The target is a DUF3847 domain-containing protein from Lactobacillaceae, or perhaps one domain of it; the DUF label marks a family whose function has not been assigned.

Target sequence: MNILENNSIKKSESKLKELEKKKAALNEKIKLERNKLNAKKRKERTKRLIEKGAVLESLQGSNAENLAPDQTLDWIRQNIASEKEKGLVRQLKVTQDELKFFKRTAKKWTLTNDDGSKITVTEFIHQQWLSKNKQAPKN

The binder is a minibinder of 94 residues, and its helices 1, 2 and 3 all reach the target.

Starting binder sequence: SEEEDQRDIKYIAKKFVDFMADLKKKYDEIKKLEKELGKKEAKKLIEELIEDAEDSFIDFVRKMEREFGKNPGFPPLKILMTLIFNALVSAMES

The site on the target is mostly helical, with a strand and loop region beside it. One part is greasy and aromatic: Phe101, Phe102, Trp109, Val121, Phe124 and Ile125. A second runs along Leu88, Val89 and Leu92, with the charged residues Lys84 and Glu85 close by. A third is formed by Gln128, Trp129 and Lys132. In the starting pose, binder helix 1 covers Leu111, Phe124 and the Trp129 region, helix 2 touches Leu92 through Phe57 and Ile58, and helix 3 lies over Trp109, Phe102 and Ile125. Two polar contacts stand out: binder Asp18 forms a salt bridge with target Lys132, and the side chain of binder Asn86 hydrogen-bonds to the backbone of target Leu92.

Both the structures and the verdicts below are computed, not measured at the bench, so whether any of these designs truly binds is unknown. Each round is compared with the running best, which at first is the starting design.

Round 1 makes two mutations, Lys44→Glu on helix 2 and Pro76→Leu on helix 3. The pair comes out ahead in the prediction and becomes the running best. Residue 44 has no steady target contact before or after. At 76, proline touches only target Trp109, while leucine keeps that contact and adds Phe101 and Phe102. A likely reason for the gain is the larger greasy surface leucine offers to these aromatic rings, though the two mutations were not tested apart.

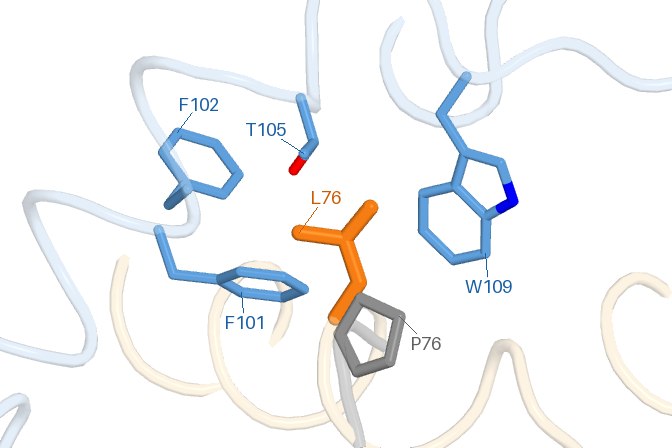
Close-up of Pro76→Leu, with the old side chain in gray, the new one in orange and target residues Phe101, Phe102, Thr105 and Trp109 in blue. Only one of the repeated predictions is pictured each time, with dashes for its possible hydrogen bonds; a bond that most other predictions lack is treated as absent in the text.

Round 2 brings four mutations: Ala21→Lys and Lys32→Ala on helix 1, Ile58→Glu on helix 2, and Leu77→Val on helix 3. Together they come out behind in the prediction, and the running best stays. Before the change, Ala21 only grazes target Trp129, Ile58 rests on Gln91 and Leu92, and Leu77 on Trp109; Lys32 has no steady contact. The new complex is not predicted with confidence, so its contacts cannot be read. One plausible contributor is Ile58→Glu, which puts a charge where a greasy side chain had met Leu92.

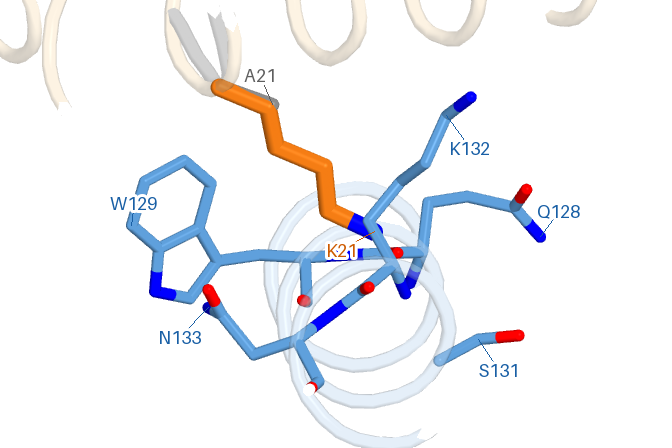
Close-up of Ala21→Lys, with the variant laid onto the earlier design's pose, near target residues Gln128, Trp129, Ser131, Lys132 and Asn133.

Round 3 pairs Leu76→Lys with Val89→Thr, both on helix 3. The result is level with the running best in the prediction, so neither mutation is carried forward. Lys76 still lies against target Trp109 but gives up Phe101 and Phe102, and the binder settles in a somewhat different pose, in which Ile79 loses Val94. Residue 89 has no steady contact either way. The lost contacts would suggest a penalty, yet none appears, and the contacts do not explain why.

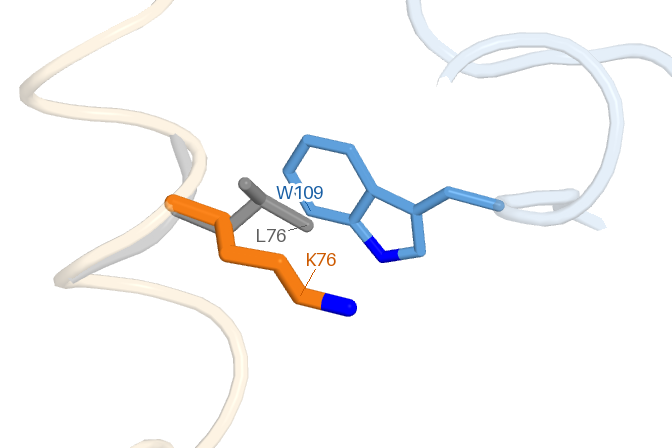
Close-up of Leu76→Lys, with the old binder laid onto the new pose, beside target residue Trp109.

Round 4 tries Lys24→Glu on helix 1 and Glu54→Ala on helix 2. Again the prediction is about even, and the running best is kept. Residue 24 lies against target Trp129 as lysine and as glutamate, so reversing its charge leaves the listed contact intact. Ala54 gains a contact with Leu88 that Glu54 lacked. Nearby, Ile58 also reaches Leu88 and Asn86 recovers its hydrogen bond to the backbone of Leu92, while Ile79 loses Val94. These gains and losses bring no clear net change.

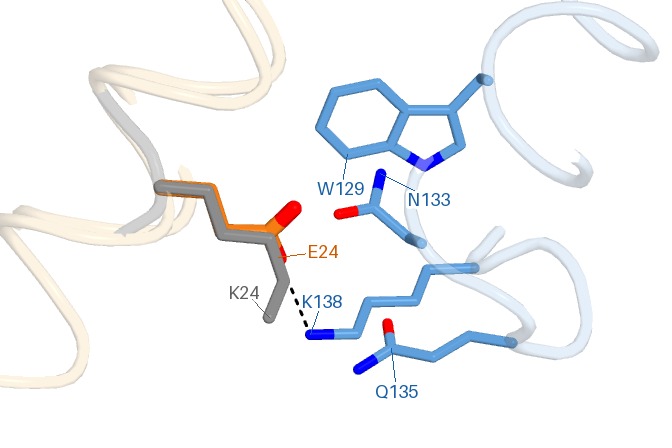
Close-up of Lys24→Glu, with the old binder laid onto the new pose, near target residues Trp129, Asn133, Gln135 and Lys138.

Round 5 combines Glu54→Arg on helix 2 with Gly73→Asn and Leu77→Met on helix 3. This set comes out ahead in the prediction, and all three mutations join the running best. Arg54 now lies along target Leu92, where Glu54 had no steady contact. Asn73 makes fuller contact with Trp109 than glycine did, and Met77 keeps the Trp109 contact that Leu77 had. Asn86 also hydrogen-bonds to the backbone of Leu92, although Ile79 loses Val94. The added side-chain surface at 54 and 73 may help, but the round cannot say which mutation matters most.

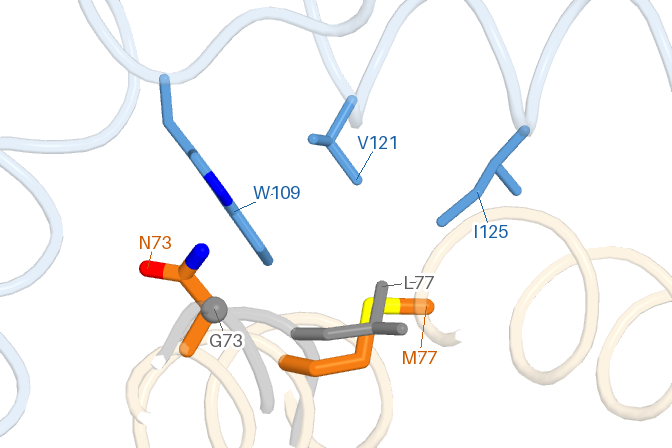
Close-up of Leu77→Met and Gly73→Asn, near target residues Trp109, Val121 and Ile125.

Round 6 carries Lys14→Tyr on helix 1, Arg54→Glu and Arg62→Gly on helix 2, and Leu80→Lys on helix 3. The combination comes out behind in the prediction and is set aside. Tyr14 actually adds target Phe124 to the Gln128 contact. Glu54, however, loses Leu92 and only grazes Lys84, and residue 62 has no steady contact in either form. Leu80 had been in contact with Phe102, Val121 and Ile125; Lys80 replaces all of that with a hydrogen bond to Thr122. The pose shifts too, and Thr82, Leu83 and Phe85 each lose a contact. A charged lysine in a greasy pocket is a reasonable suspect, though not an isolated one.

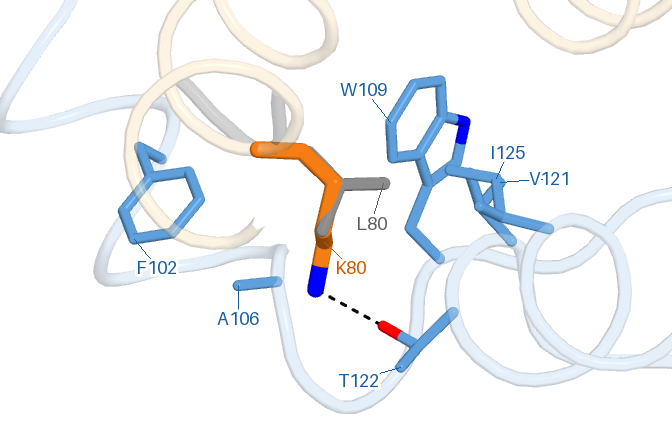
Close-up of Leu80→Lys, near target residues Phe102, Ala106, Trp109, Val121, Thr122 and Ile125.

Round 7 makes two mutations, Val17→Gln on helix 1 and Lys78→Phe on helix 3. The pair comes out far behind in the prediction, and the running best is unchanged. Val17 had touched target Gln128, Trp129 and Lys132, whereas Lys78 had no steady contact. The variant's pose is too uncertain to show what replaces them. Glutamine is more polar than valine and may suit the face of Trp129 less well, but the new phenylalanine could also be to blame.

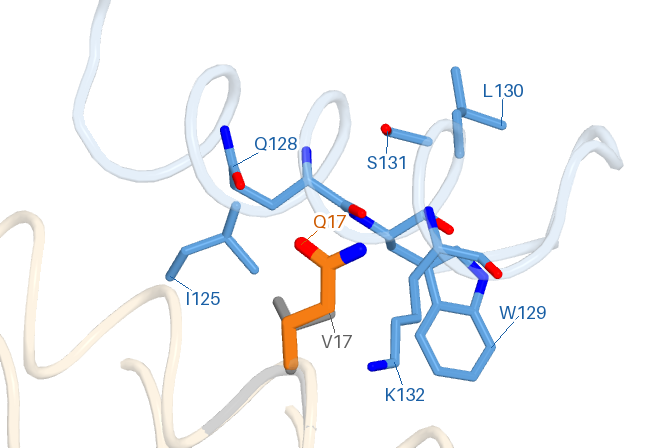
Close-up of Val17→Gln, with the variant laid onto the earlier design's pose, near target residues Ile125, Gln128, Trp129, Leu130, Ser131 and Lys132.

Round 8 returns to the same position with Val17→Ala, joined by Asp55→Asn and Ile58→Arg on helix 2. It too comes out far behind in the prediction, and nothing is kept. Ala17 still touches Gln128, Trp129 and Lys132, so the list of partners alone does not account for the drop; alanine is smaller, and may simply fill less space. Asn55, like Asp55, has no steady contact. Arg58 only grazes Leu92, where Ile58 had rested firmly. A few contacts appear elsewhere, including Phe16 with Ile125, without rescuing the prediction.

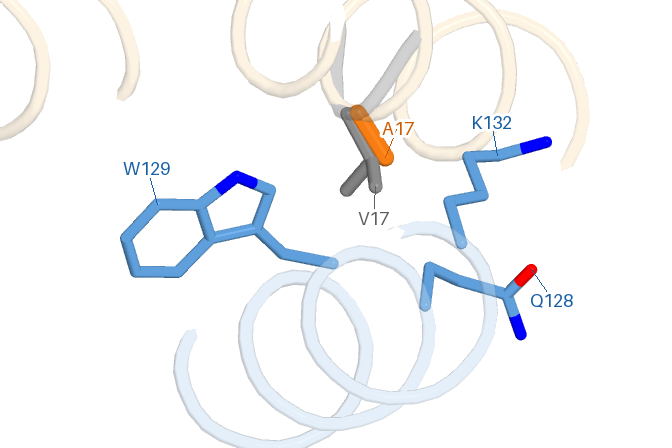
Close-up of Val17→Ala, with the old binder laid onto the new pose, near target residues Gln128, Trp129 and Lys132.

Round 9 consists of Lys14→Phe on helix 1 with Leu76→Ile and Leu83→Thr on helix 3. The prediction puts this set far behind, and the running best stands. Beforehand, Lys14 touches target Gln128, Leu76 meets Phe101, Phe102 and Trp109, and Leu83 meets Val94, Leu99 and Phe102. No trustworthy pose comes back for the variant. Leu83→Thr trades a greasy side chain for a smaller, more polar one in a greasy spot, which may contribute, but the three effects cannot be separated.

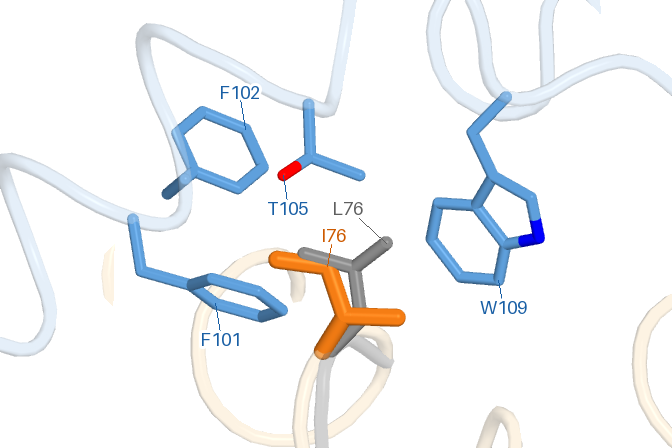
Close-up of Leu76→Ile, with the variant laid onto the earlier design's pose, near target residues Phe101, Phe102, Thr105 and Trp109.

Round 10 gathers Gln6→Glu and Asp8→Glu on helix 1 with Leu76→Pro and Met77→Leu on helix 3. It comes out behind in the prediction, so the running best keeps its residues at all four positions. Glu6 holds the same contacts as Gln6: Leu111, and a side-chain hydrogen bond to the backbone of Thr112. Residue 8 touches nothing steadily, and Leu77 stays on Trp109 as Met77 did. The visible loss is at 76, where proline keeps Trp109 but drops Phe101 and Phe102. That smaller greasy contact may explain part of the result.

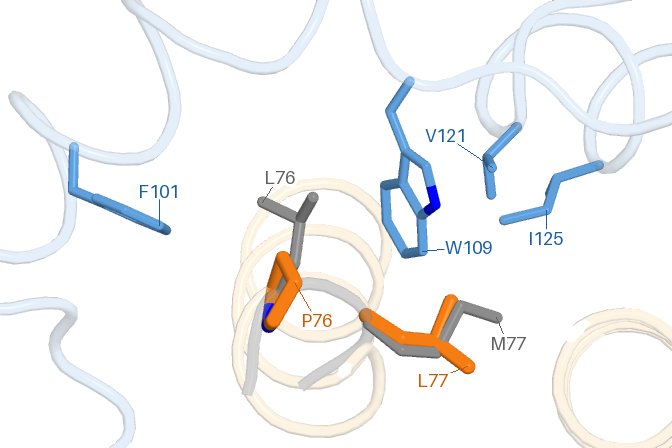
Close-up of Leu76→Pro and Met77→Leu, with the old binder laid onto the new pose, near target residues Phe101, Trp109, Val121 and Ile125.

Round 11 introduces Asp55→Glu on helix 2 and Pro75→Tyr on helix 3. The pair comes out ahead in the prediction, and both mutations are carried forward. Asp55 had no steady contact; Glu55, one carbon longer, forms a salt bridge with target Lys84. Pro75 also had none, while Tyr75 hydrogen-bonds to Glu98 and lies against Phe101. Arg54 gains Leu88 and Val89 as well. Opposite charges at 55 and an aromatic, polar-tipped side chain at 75 both fit their surroundings, and the gain may come from either or both.

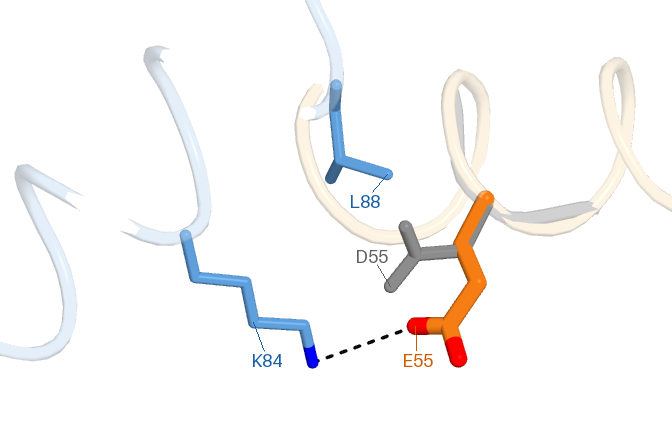
Close-up of Asp55→Glu, with the old binder laid onto the new pose, near target residues Lys84 and Leu88.

Round 12 trims two side chains, with Gln6→Gly on helix 1 and Ile84→Ala on helix 3. The prediction barely moves, and the running best is retained. Gly6 loses the hydrogen bond to the backbone of Thr112 and only grazes Leu111, while Ala84 no longer reaches Ile125. Met77 picks up a contact with Ile125, which may offset part of the loss. Even so, the contacts do not fully explain why so much trimming costs so little.

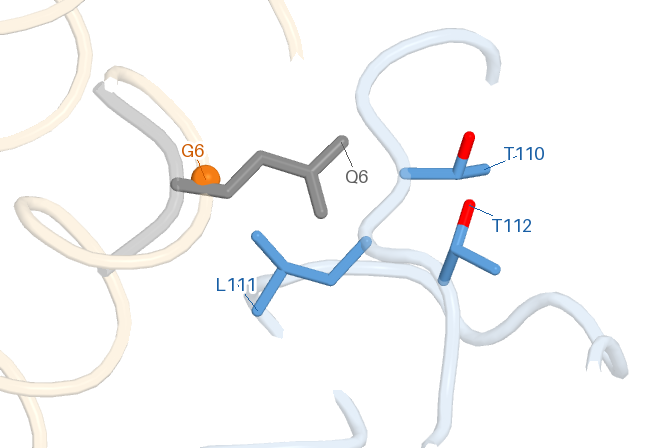
Close-up of Gln6→Gly, near target residues Thr110, Leu111 and Thr112.

Round 13 sets four mutations together: Gln6→Glu and Lys14→Ile on helix 1, and Ile50→Val and Glu51→Ile on helix 2. They come out ahead in the prediction, and all four enter the running best. Glu6 keeps Leu111 and the hydrogen bond to the backbone of Thr112, and adds a hydrogen bond to Thr112 itself. Ile14 trades Gln128 for Phe124, a greasy side chain meeting an aromatic one. Residue 50 has no steady contact, and Ile51 lies against Glu85, removing a negative charge from beside another. Binder Glu93 now sits near Glu85, a like-charge pairing that does not look helpful. Credit belongs to the group.

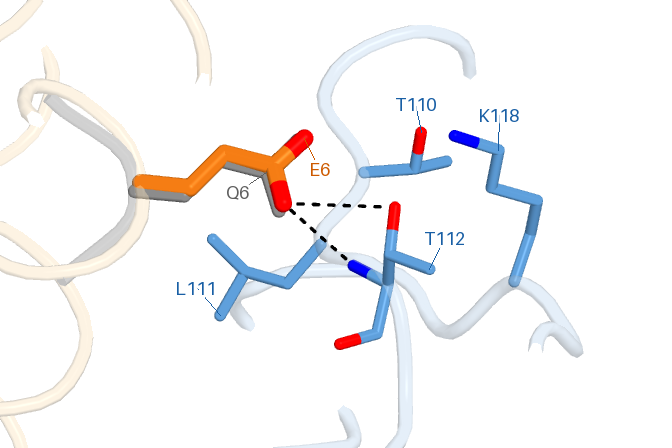
Close-up of Gln6→Glu, near target residues Thr110, Leu111, Thr112 and Lys118.

Round 14 pairs Val17→Asn on helix 1 with Ile79→His on helix 3. It comes out far behind in the prediction, leaving the running best as it was. Val17 had its usual contacts with Gln128, Trp129 and Lys132, and Ile79 had met Glu98, Phe101 and Phe102. The variant yields no dependable pose. Both mutations put a more polar side chain where a greasy one had been, a likely but unseparated cause.

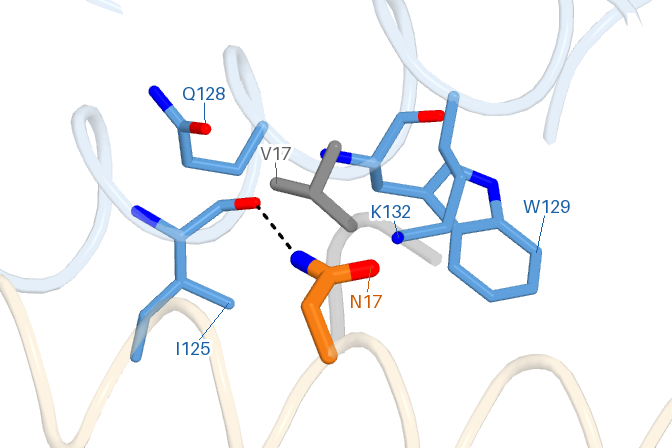
Close-up of Val17→Asn, near target residues Ile125, Gln128, Trp129 and Lys132.

Round 15 makes the mutations Ile14→Tyr on helix 1 and Ile79→Met on helix 3. In the prediction they come out behind, and isoleucine stays at both positions. Tyr14 keeps Phe124 and adds Gln128; Met79 keeps Glu98 and Phe102 but loses Phe101. Around them, Ala13 loses Ile125, Tyr75 loses its packing against Glu98, and Leu76 loses Phe102. The larger tyrosine may disturb its neighbors, though Met79 could equally be responsible.

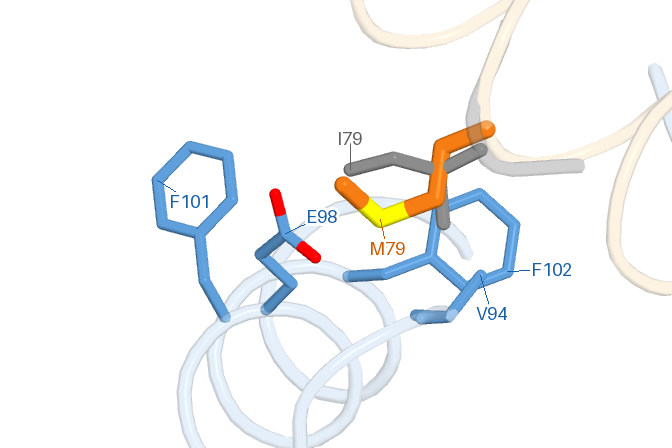
Close-up of Ile79→Met, near target residues Val94, Glu98, Phe101 and Phe102.

Round 16 tests Phe57→Leu on helix 2 and Phe85→Arg on helix 3. The two come out behind in the prediction, and neither is adopted. Both phenylalanines had rested on target Leu92. Leu57 has no steady contact, and Arg85 exchanges its packing for a side-chain hydrogen bond to the backbone of Leu92. Arg54 also loses its salt bridge with Glu85 and its contact with Leu88. Losing two aromatic side chains beside Leu92 is a plausible cause.

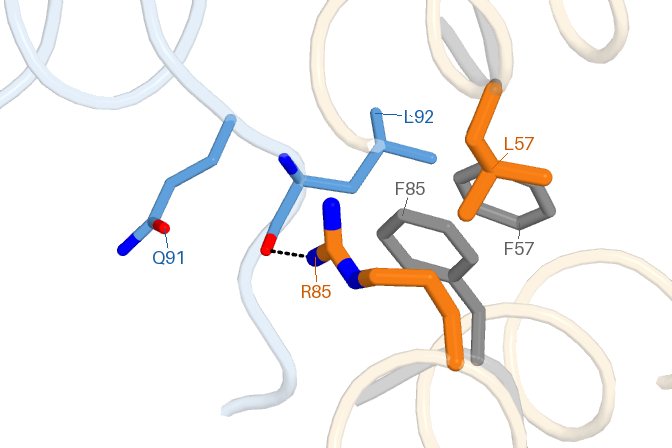
Close-up of Phe85→Arg and Phe57→Leu, near target residues Gln91 and Leu92.

The overall best is therefore the design from round 13, which comes out far ahead of the starting design in the prediction, with a confidently predicted interface.

Final binder sequence: SEEEDERDIKYIAIKFVDFMADLKKKYDEIKKLEKELGKKEAKELIEELVIDARESFIDFVRKMEREFGKNPNFYLMKILMTLIFNALVSAMES

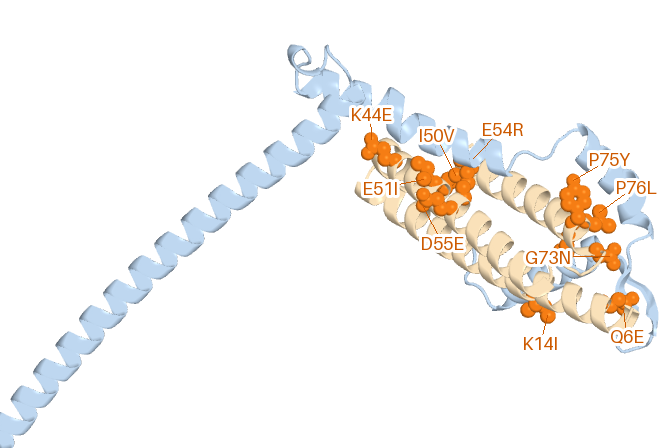
The whole final complex, with the target in pale blue, the binder in pale orange and the side chains that differ from the start shown as orange spheres.

What, then, does this target want from a binder? The predictions favor a greasy helix 3 over the aromatic patch. Leucine at 76 reaches Phe101, Phe102 and Trp109, and it sits in every improved design; proline there appears in a losing set, but lysine came out level, so the preference is not absolute. Isoleucine at 79 and leucines at 80 and 83 fill the same region, and every set that replaced one of them fell behind. Tyrosine at 75 adds both an aromatic ring and a polar contact with Glu98.

On helix 1, valine at 17 is the most consistent signal: glutamine, alanine and asparagine each came out far behind, though always with other mutations alongside. Isoleucine at 14 belongs to a winning set, whereas tyrosine and phenylalanine appear only in losing ones. Position 6 is more forgiving, since glutamate joins both a winning and a losing set and glycine came out level.

On helix 2, the predictions favor greasy residues at 57 and 58 against Leu92, flanked by charges matched to the target: arginine at 54 near Glu85 and glutamate at 55 near Lys84. What to avoid is a charged or polar side chain in the greasy contacts at 17, 58, 79 and 80, and a new negative charge beside Glu85. Because nearly every round mixes several mutations, these are preferences to test one at a time, not settled rules.